Student: The target is an archaeal polymerase beta nucleotidyltransferase domain-containing protein.

Target sequence: MVEEKLKQRISHDFEFIKRQVQGIILFGSYADDSYTIRSDIDICLVAGGRSVKEIFNMFLAEAVTEKYDIKIFETLPLYMKAEILENSVIIWTDNEFELSYYLYKWRRLIEDQLIIRQKLTDEF

Starting minibinder: MIERIIEEIFDLVAEIAILEGIIMRLLDDIDDDDDDDPPPPIPRLDRVDARSDRLFRRLQRLQRQYFRLRRQQ

The two are predicted to dock like this:
């Protein structure tokens, strides 16, 4: 379980970018309690339909803390998208229903492909 | 140079966005097309995703390089 204090700290630290993203997601070792004190906190920013370039421009131009490893969902390969969709914590969103639906669509699309591949493996 | 690194980051972001759009369209095609059991794997999806993954790994390296250079200031 991710502590509420950590969620609030992340939400506060990312205040500068909330108008440019649909959501802020914690994933990786801090989401599954496998972290160490020196681990970077893995953060995934969700653009939705917003500009990925502007999101990069904002956090590259702003002082980004050494504690955060920042990724943008729409730039991730399928295996990493799948990992985030299965094992992550939503820190902040401007619209909980819209973010949940967006992530559900990706989850469905990716899982359909994985199911197809598993059926082929079972035949051999 | 930091300026070249930022320029390359934006070029990679643009290229990845194109590849991710192709991936989304290919995934939509599977969803529409498959009453055939078992459906075959889609080699084009794997190739486009592999290319996207290589560009993503390069993007990550450039991000880390950028932040290292910023910290030295």

Tutor: The structures and binding effects here are all predicted rather than measured, so they may be mistaken.

Student: What happens in the first round, with binder phenylalanine 10 to leucine?

Tutor: Predicted affinity hardly moves, so the starting design remains the parent, the one new substitutions are made on. In the binder's first helix, Phe10 rests against target Lys53 and Asn57. Leucine keeps both and adds target Phe56. Elsewhere, binder Arg70 gains a hydrogen bond to target Thr65, while binder Phe67 leaves target Phe59 and Leu60.

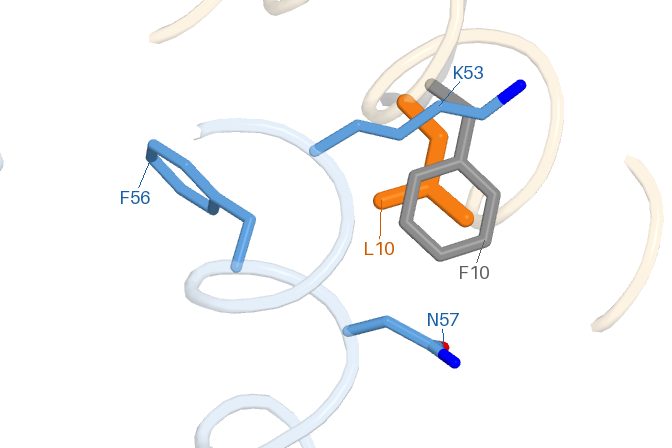
Phenylalanine 10 to leucine, with the old side chain gray, the new one orange, and target Lys53, Phe56 and Asn57 blue. In every panel, a dashed line is a polar contact in that particular model; some don't hold up in repeat predictions, and the text doesn't count them.

Student: And binder glutamate 20 to aspartate, on the same helix?

Tutor: This is predicted to bind more tightly and becomes the parent. Both acids form a salt bridge with target Lys81, but aspartate also nestles against target Glu74 and Trp106, and binder Met24 now reaches target Lys105. Being one carbon shorter may allow a closer fit while preserving the charge pair.

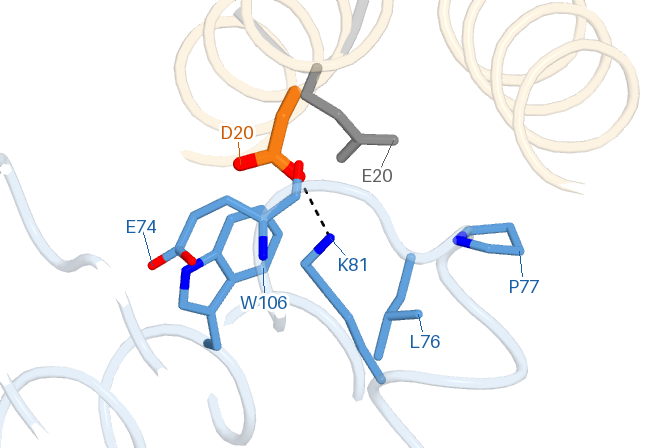
Glutamate 20 to aspartate, with target Glu74, Leu76, Pro77, Lys81 and Trp106.

Student: What about isoleucine 42 to valine, in the binder's second helix?

Tutor: It scores level with the parent and is not kept. Ile42 only grazes target Gln113 and Ile116, and the smaller valine has no lasting contact, so there is probably little to lose.

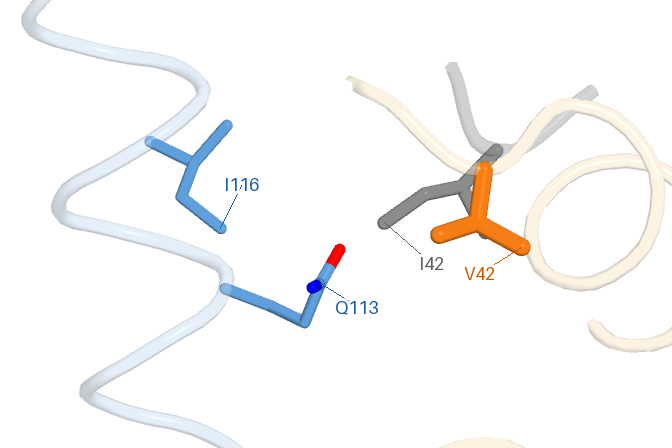
Isoleucine 42 to valine, near target Gln113 and Ile116.

Student: How does the binder fare with aspartate 20 to tyrosine plus methionine 24 to isoleucine?

Tutor: Predicted affinity falls sharply, and the parent stays. Tyr20 still touches target Glu74 and hydrogen-bonds to target Tyr102, but gives up the Lys81 salt bridge and the Trp106 contact. Met24 lies against target Lys105 and Trp106, whereas the shorter, branched isoleucine holds neither. Either substitution, or both, could be responsible.

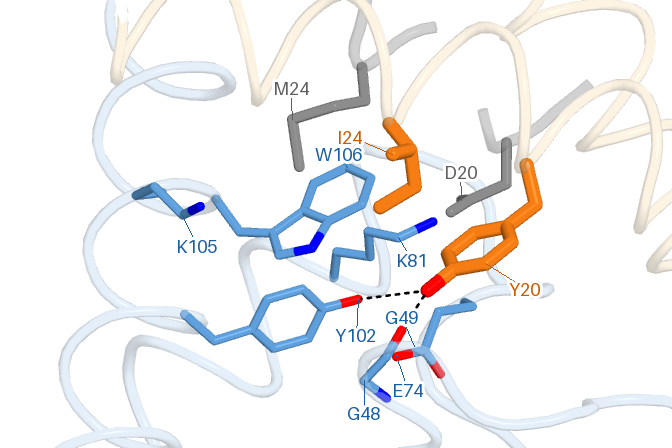
Aspartate 20 to tyrosine and methionine 24 to isoleucine, with target residues including Glu74, Lys81, Tyr102, Lys105 and Trp106.

Student: What does isoleucine 16 to serine do in the binder's first helix?

Tutor: It is expected neither to help nor to hurt, so Ile16 stays. Both side chains touch target Thr75. That a small polar residue does about as well suggests this spot needs little hydrophobic bulk.

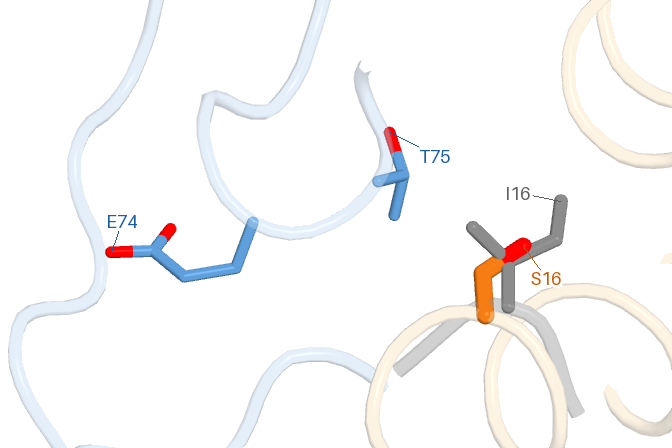
Isoleucine 16 to serine, beside target Glu74 and Thr75.

Student: And binder isoleucine 16 to tryptophan, together with aspartate 31 to asparagine?

Tutor: The pair is predicted to bind far more weakly and is dropped. Tryptophan keeps target Thr75, adds target Val52 and Glu74, and hydrogen-bonds to the Glu74 backbone. However, binder Asp20, a helical turn away, loses target Glu74, Lys81 and Trp106, perhaps displaced by the large ring. Neutral Asn31 still touches target Leu109 but forfeits the salt bridge to target Arg108, although it also removes a like charge near target Asp112. The two substitutions' effects cannot be separated.

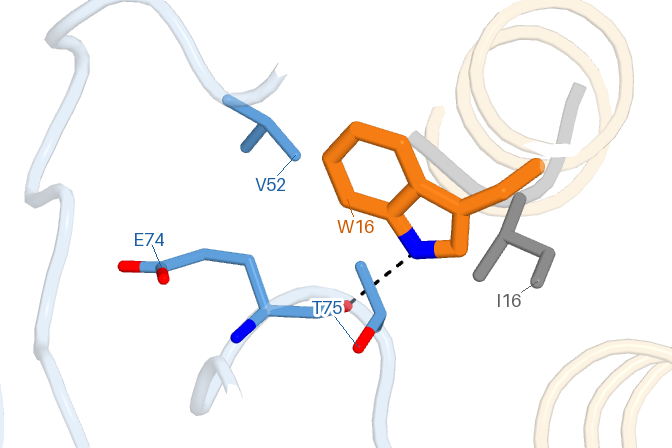
Isoleucine 16 to tryptophan, with target Val52, Glu74 and Thr75.

Student: What comes of aspartate 53 to glutamate in the binder's second helix?

Tutor: Predicted binding is about the same, leaving the parent in place. Asp53 touches target Pro77, and the longer glutamate also reaches target Tyr79. Neither forms a salt bridge with the target, which may be why the acid's reach matters little.

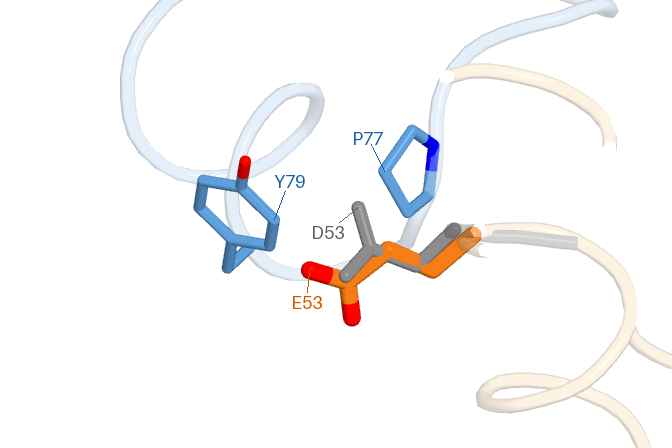
Aspartate 53 to glutamate, with target Pro77 and Tyr79.

Student: How about binder proline 41 to valine?

Tutor: It scores above the parent and is carried forward with Asp20. Pro41 only brushes target Leu120, and valine has no stable contact, so its own contacts do not explain the gain. Elsewhere, binder Ile30 meets target Gln113 as binder Leu45 leaves it, and binder Pro38 meets target Leu120. Proline restricts the backbone, so replacing it early in the second helix may let the neighbours settle differently.

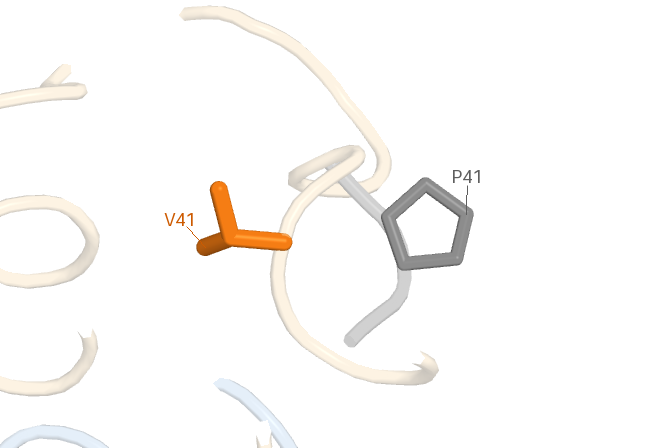
Proline 41 to valine, with the old binder laid onto the new pose and no target residue near enough to draw.

Student: What does binder isoleucine 42 to phenylalanine do on this parent?

Tutor: Predicted affinity holds steady, so it is not adopted. Ile42 now sits against target Arg117, and the ring adds target Ile116. Farther off, binder Phe10 loses its contact with target Phe56, which might offset any local benefit.

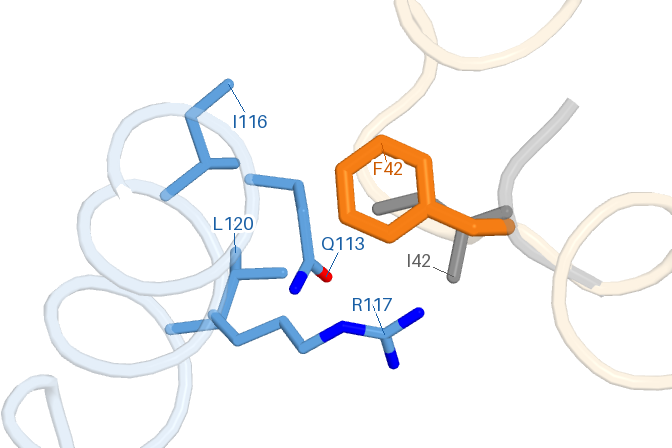
Isoleucine 42 to phenylalanine, with target Gln113, Ile116, Arg117 and Leu120.

Student: And binder aspartate 20 to glycine with leucine 59 to serine?

Tutor: Together they are expected to hurt a great deal, and neither is kept. Glycine has no side chain to pair with target Lys81, loses target Glu74 and only skims target Trp106. On the second helix, Leu59 covers target Phe56, a hydrophobic contact that serine does not maintain. Glycine also tends to destabilize helices, so several causes are plausible.

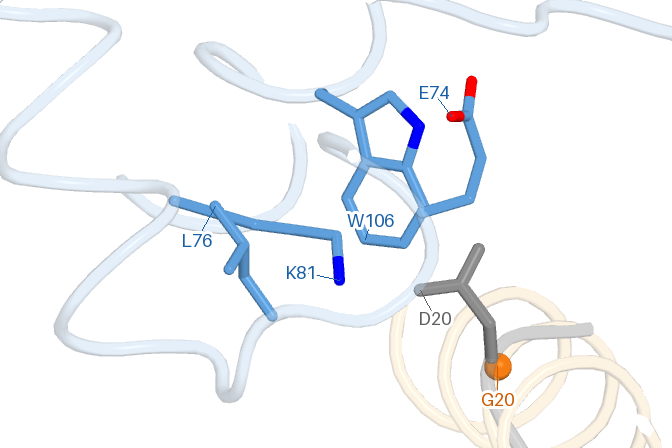
Aspartate 20 to glycine, with target Glu74, Leu76, Lys81 and Trp106.

Student: What about binder isoleucine 42 to tyrosine?

Tutor: That design is predicted to bind worse and is set aside. Tyrosine trades isoleucine's contact with target Arg117 for a glancing one with target Gln113. Binder Ile30 and Pro38 also lose target Gln113 and Leu120, respectively. Since phenylalanine is tolerated, the difficulty probably lies in accommodating the added hydroxyl.

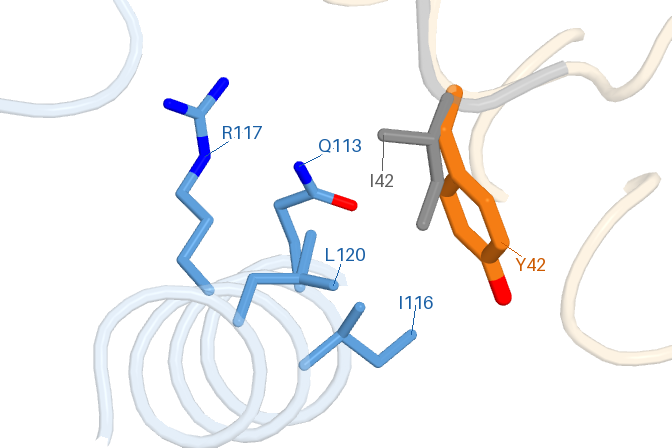
Isoleucine 42 to tyrosine, with target Gln113, Ile116, Arg117 and Leu120.

Student: How does the round with binder isoleucine 30 to serine and phenylalanine 56 to glutamine go?

Tutor: It scores below the parent, which stays. Ile30 leans on target Gln113 and Ile116, while serine scarcely reaches Gln113. The binder's Phe56 fits among target Lys71, Leu76, Pro77 and Met80, and glutamine retains only Leu76 and Pro77. Both substitutions replace hydrophobic side chains with polar ones, so lost packing is a likely cause, though the share of each is unknown.

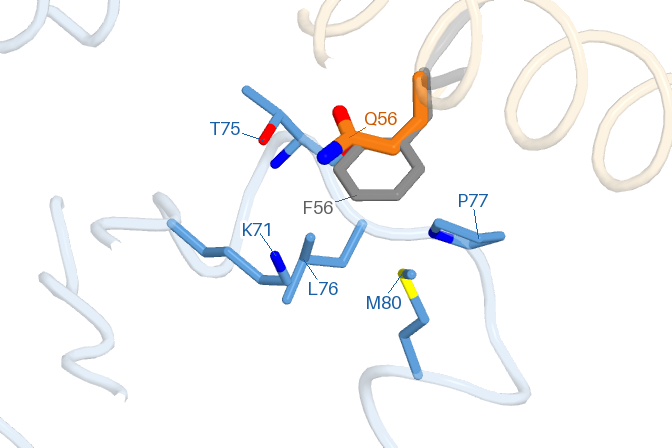
Phenylalanine 56 to glutamine, with target Lys71, Thr75, Leu76, Pro77 and Met80.

Student: What of proline 38 to alanine in the binder's loop, plus tyrosine 66 to histidine in its second helix?

Tutor: No real change in affinity is predicted, and neither is retained. Alanine loses proline's contact with target Leu120. Histidine still touches target Leu60 but lacks tyrosine's hydrogen bond to its backbone, and binder Asp31 loses its salt bridge to target Arg108. New contacts may compensate: binder Phe67 with target Glu66, and binder Arg70 with target Ala61.

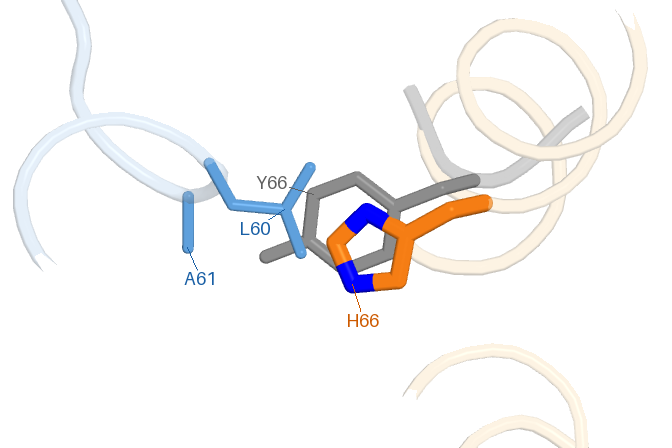
Tyrosine 66 to histidine, beside target Leu60 and Ala61.

Student: What does binder aspartate 53 to glutamate do now that the parent carries Val41?

Tutor: Again it scores about even, so Asp53 stays. As before, glutamate keeps target Pro77 and adds target Tyr79. An extra contact need not raise predicted affinity.

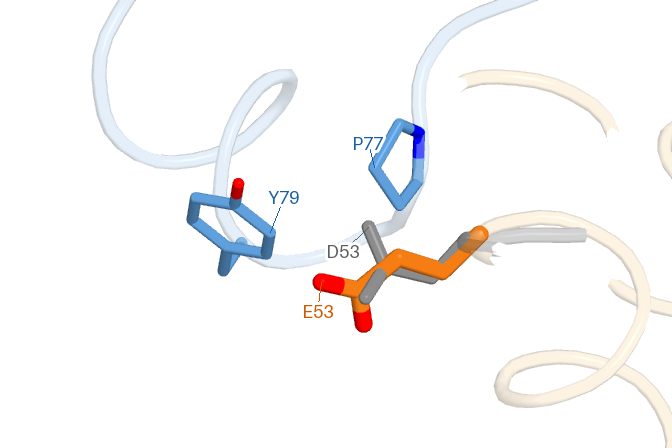
Aspartate 53 to glutamate, alongside target Pro77 and Tyr79.

Student: And binder proline 39 to arginine, combined with isoleucine 42 to phenylalanine?

Tutor: Predicted affinity rises, making this the new parent. Pro39 touches target Ile116, whereas the long, positive arginine lies along target Leu120 and forms a salt bridge with target Glu123. Where Ile42 meets only target Arg117, Phe42 also covers target Gln113, Ile116 and Leu120. Phenylalanine alone makes little difference on the same parent, so Arg39 appears to matter, but whether it needs Phe42 beside it is untested.

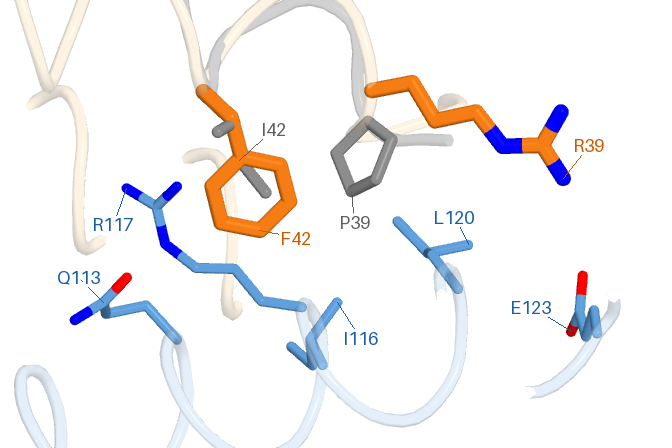
Proline 39 to arginine and isoleucine 42 to phenylalanine, with target Gln113, Ile116, Arg117, Leu120 and Glu123.

Student: What happens with binder aspartate 20 to valine?

Tutor: It is predicted to bind much worse, so Asp20 stays. Valine is similar in size but uncharged and branched next to the backbone. It keeps target Glu74 while losing target Trp106 and the salt bridge to target Lys81. Contacts shift along the helix too, with binder Ile23 leaving target Leu78 and binder Leu27 leaving target Gln113. As a lone substitution, this is the clearest sign that the short acid helps anchor the first helix.

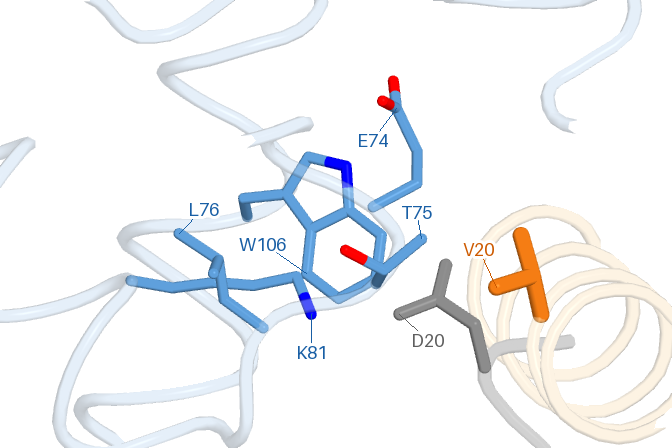
Aspartate 20 to valine, with target Glu74, Thr75, Leu76, Lys81 and Trp106.

Student: Which design comes out best overall?

Tutor: The one carrying glutamate 20 to aspartate, proline 39 to arginine, proline 41 to valine and isoleucine 42 to phenylalanine. It is predicted to bind far better than the start, and its interface is modelled with confidence.

Final sequence: MIERIIEEIFDLVAEIAILDGIIMRLLDDIDDDDDDDPRPVFPRLDRVDARSDRLFRRLQRLQRQYFRLRRQQ

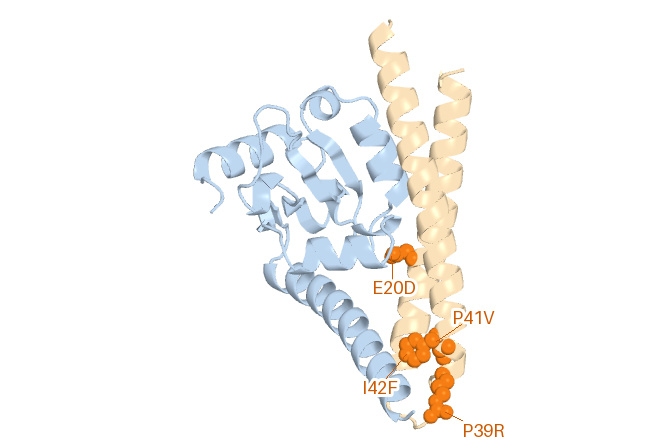
The whole final complex, with the target pale blue, the binder pale orange and the side chains that differ from the start as orange spheres.

Student: So what does this target want from a binder?

Tutor: The predictions most clearly favor a short acid at binder position 20, paired with target Lys81 and tucked against Trp106. Facing the target helix from Gln113 to Glu123, they favor arginine at binder position 39 together with phenylalanine at 42, and valine over proline at 41.

They also support hydrophobic side chains at binder positions 24, 30, 56 and 59, though that evidence comes from paired substitutions. Binder positions 10 and 53 tolerate conservative changes, and 16 accepts serine.

They argue against uncharged replacements for binder Asp20, tyrosine at 42, and tryptophan at 16 combined with asparagine at 31. In these models, new contacts do not make up for losing the fit around target Lys81.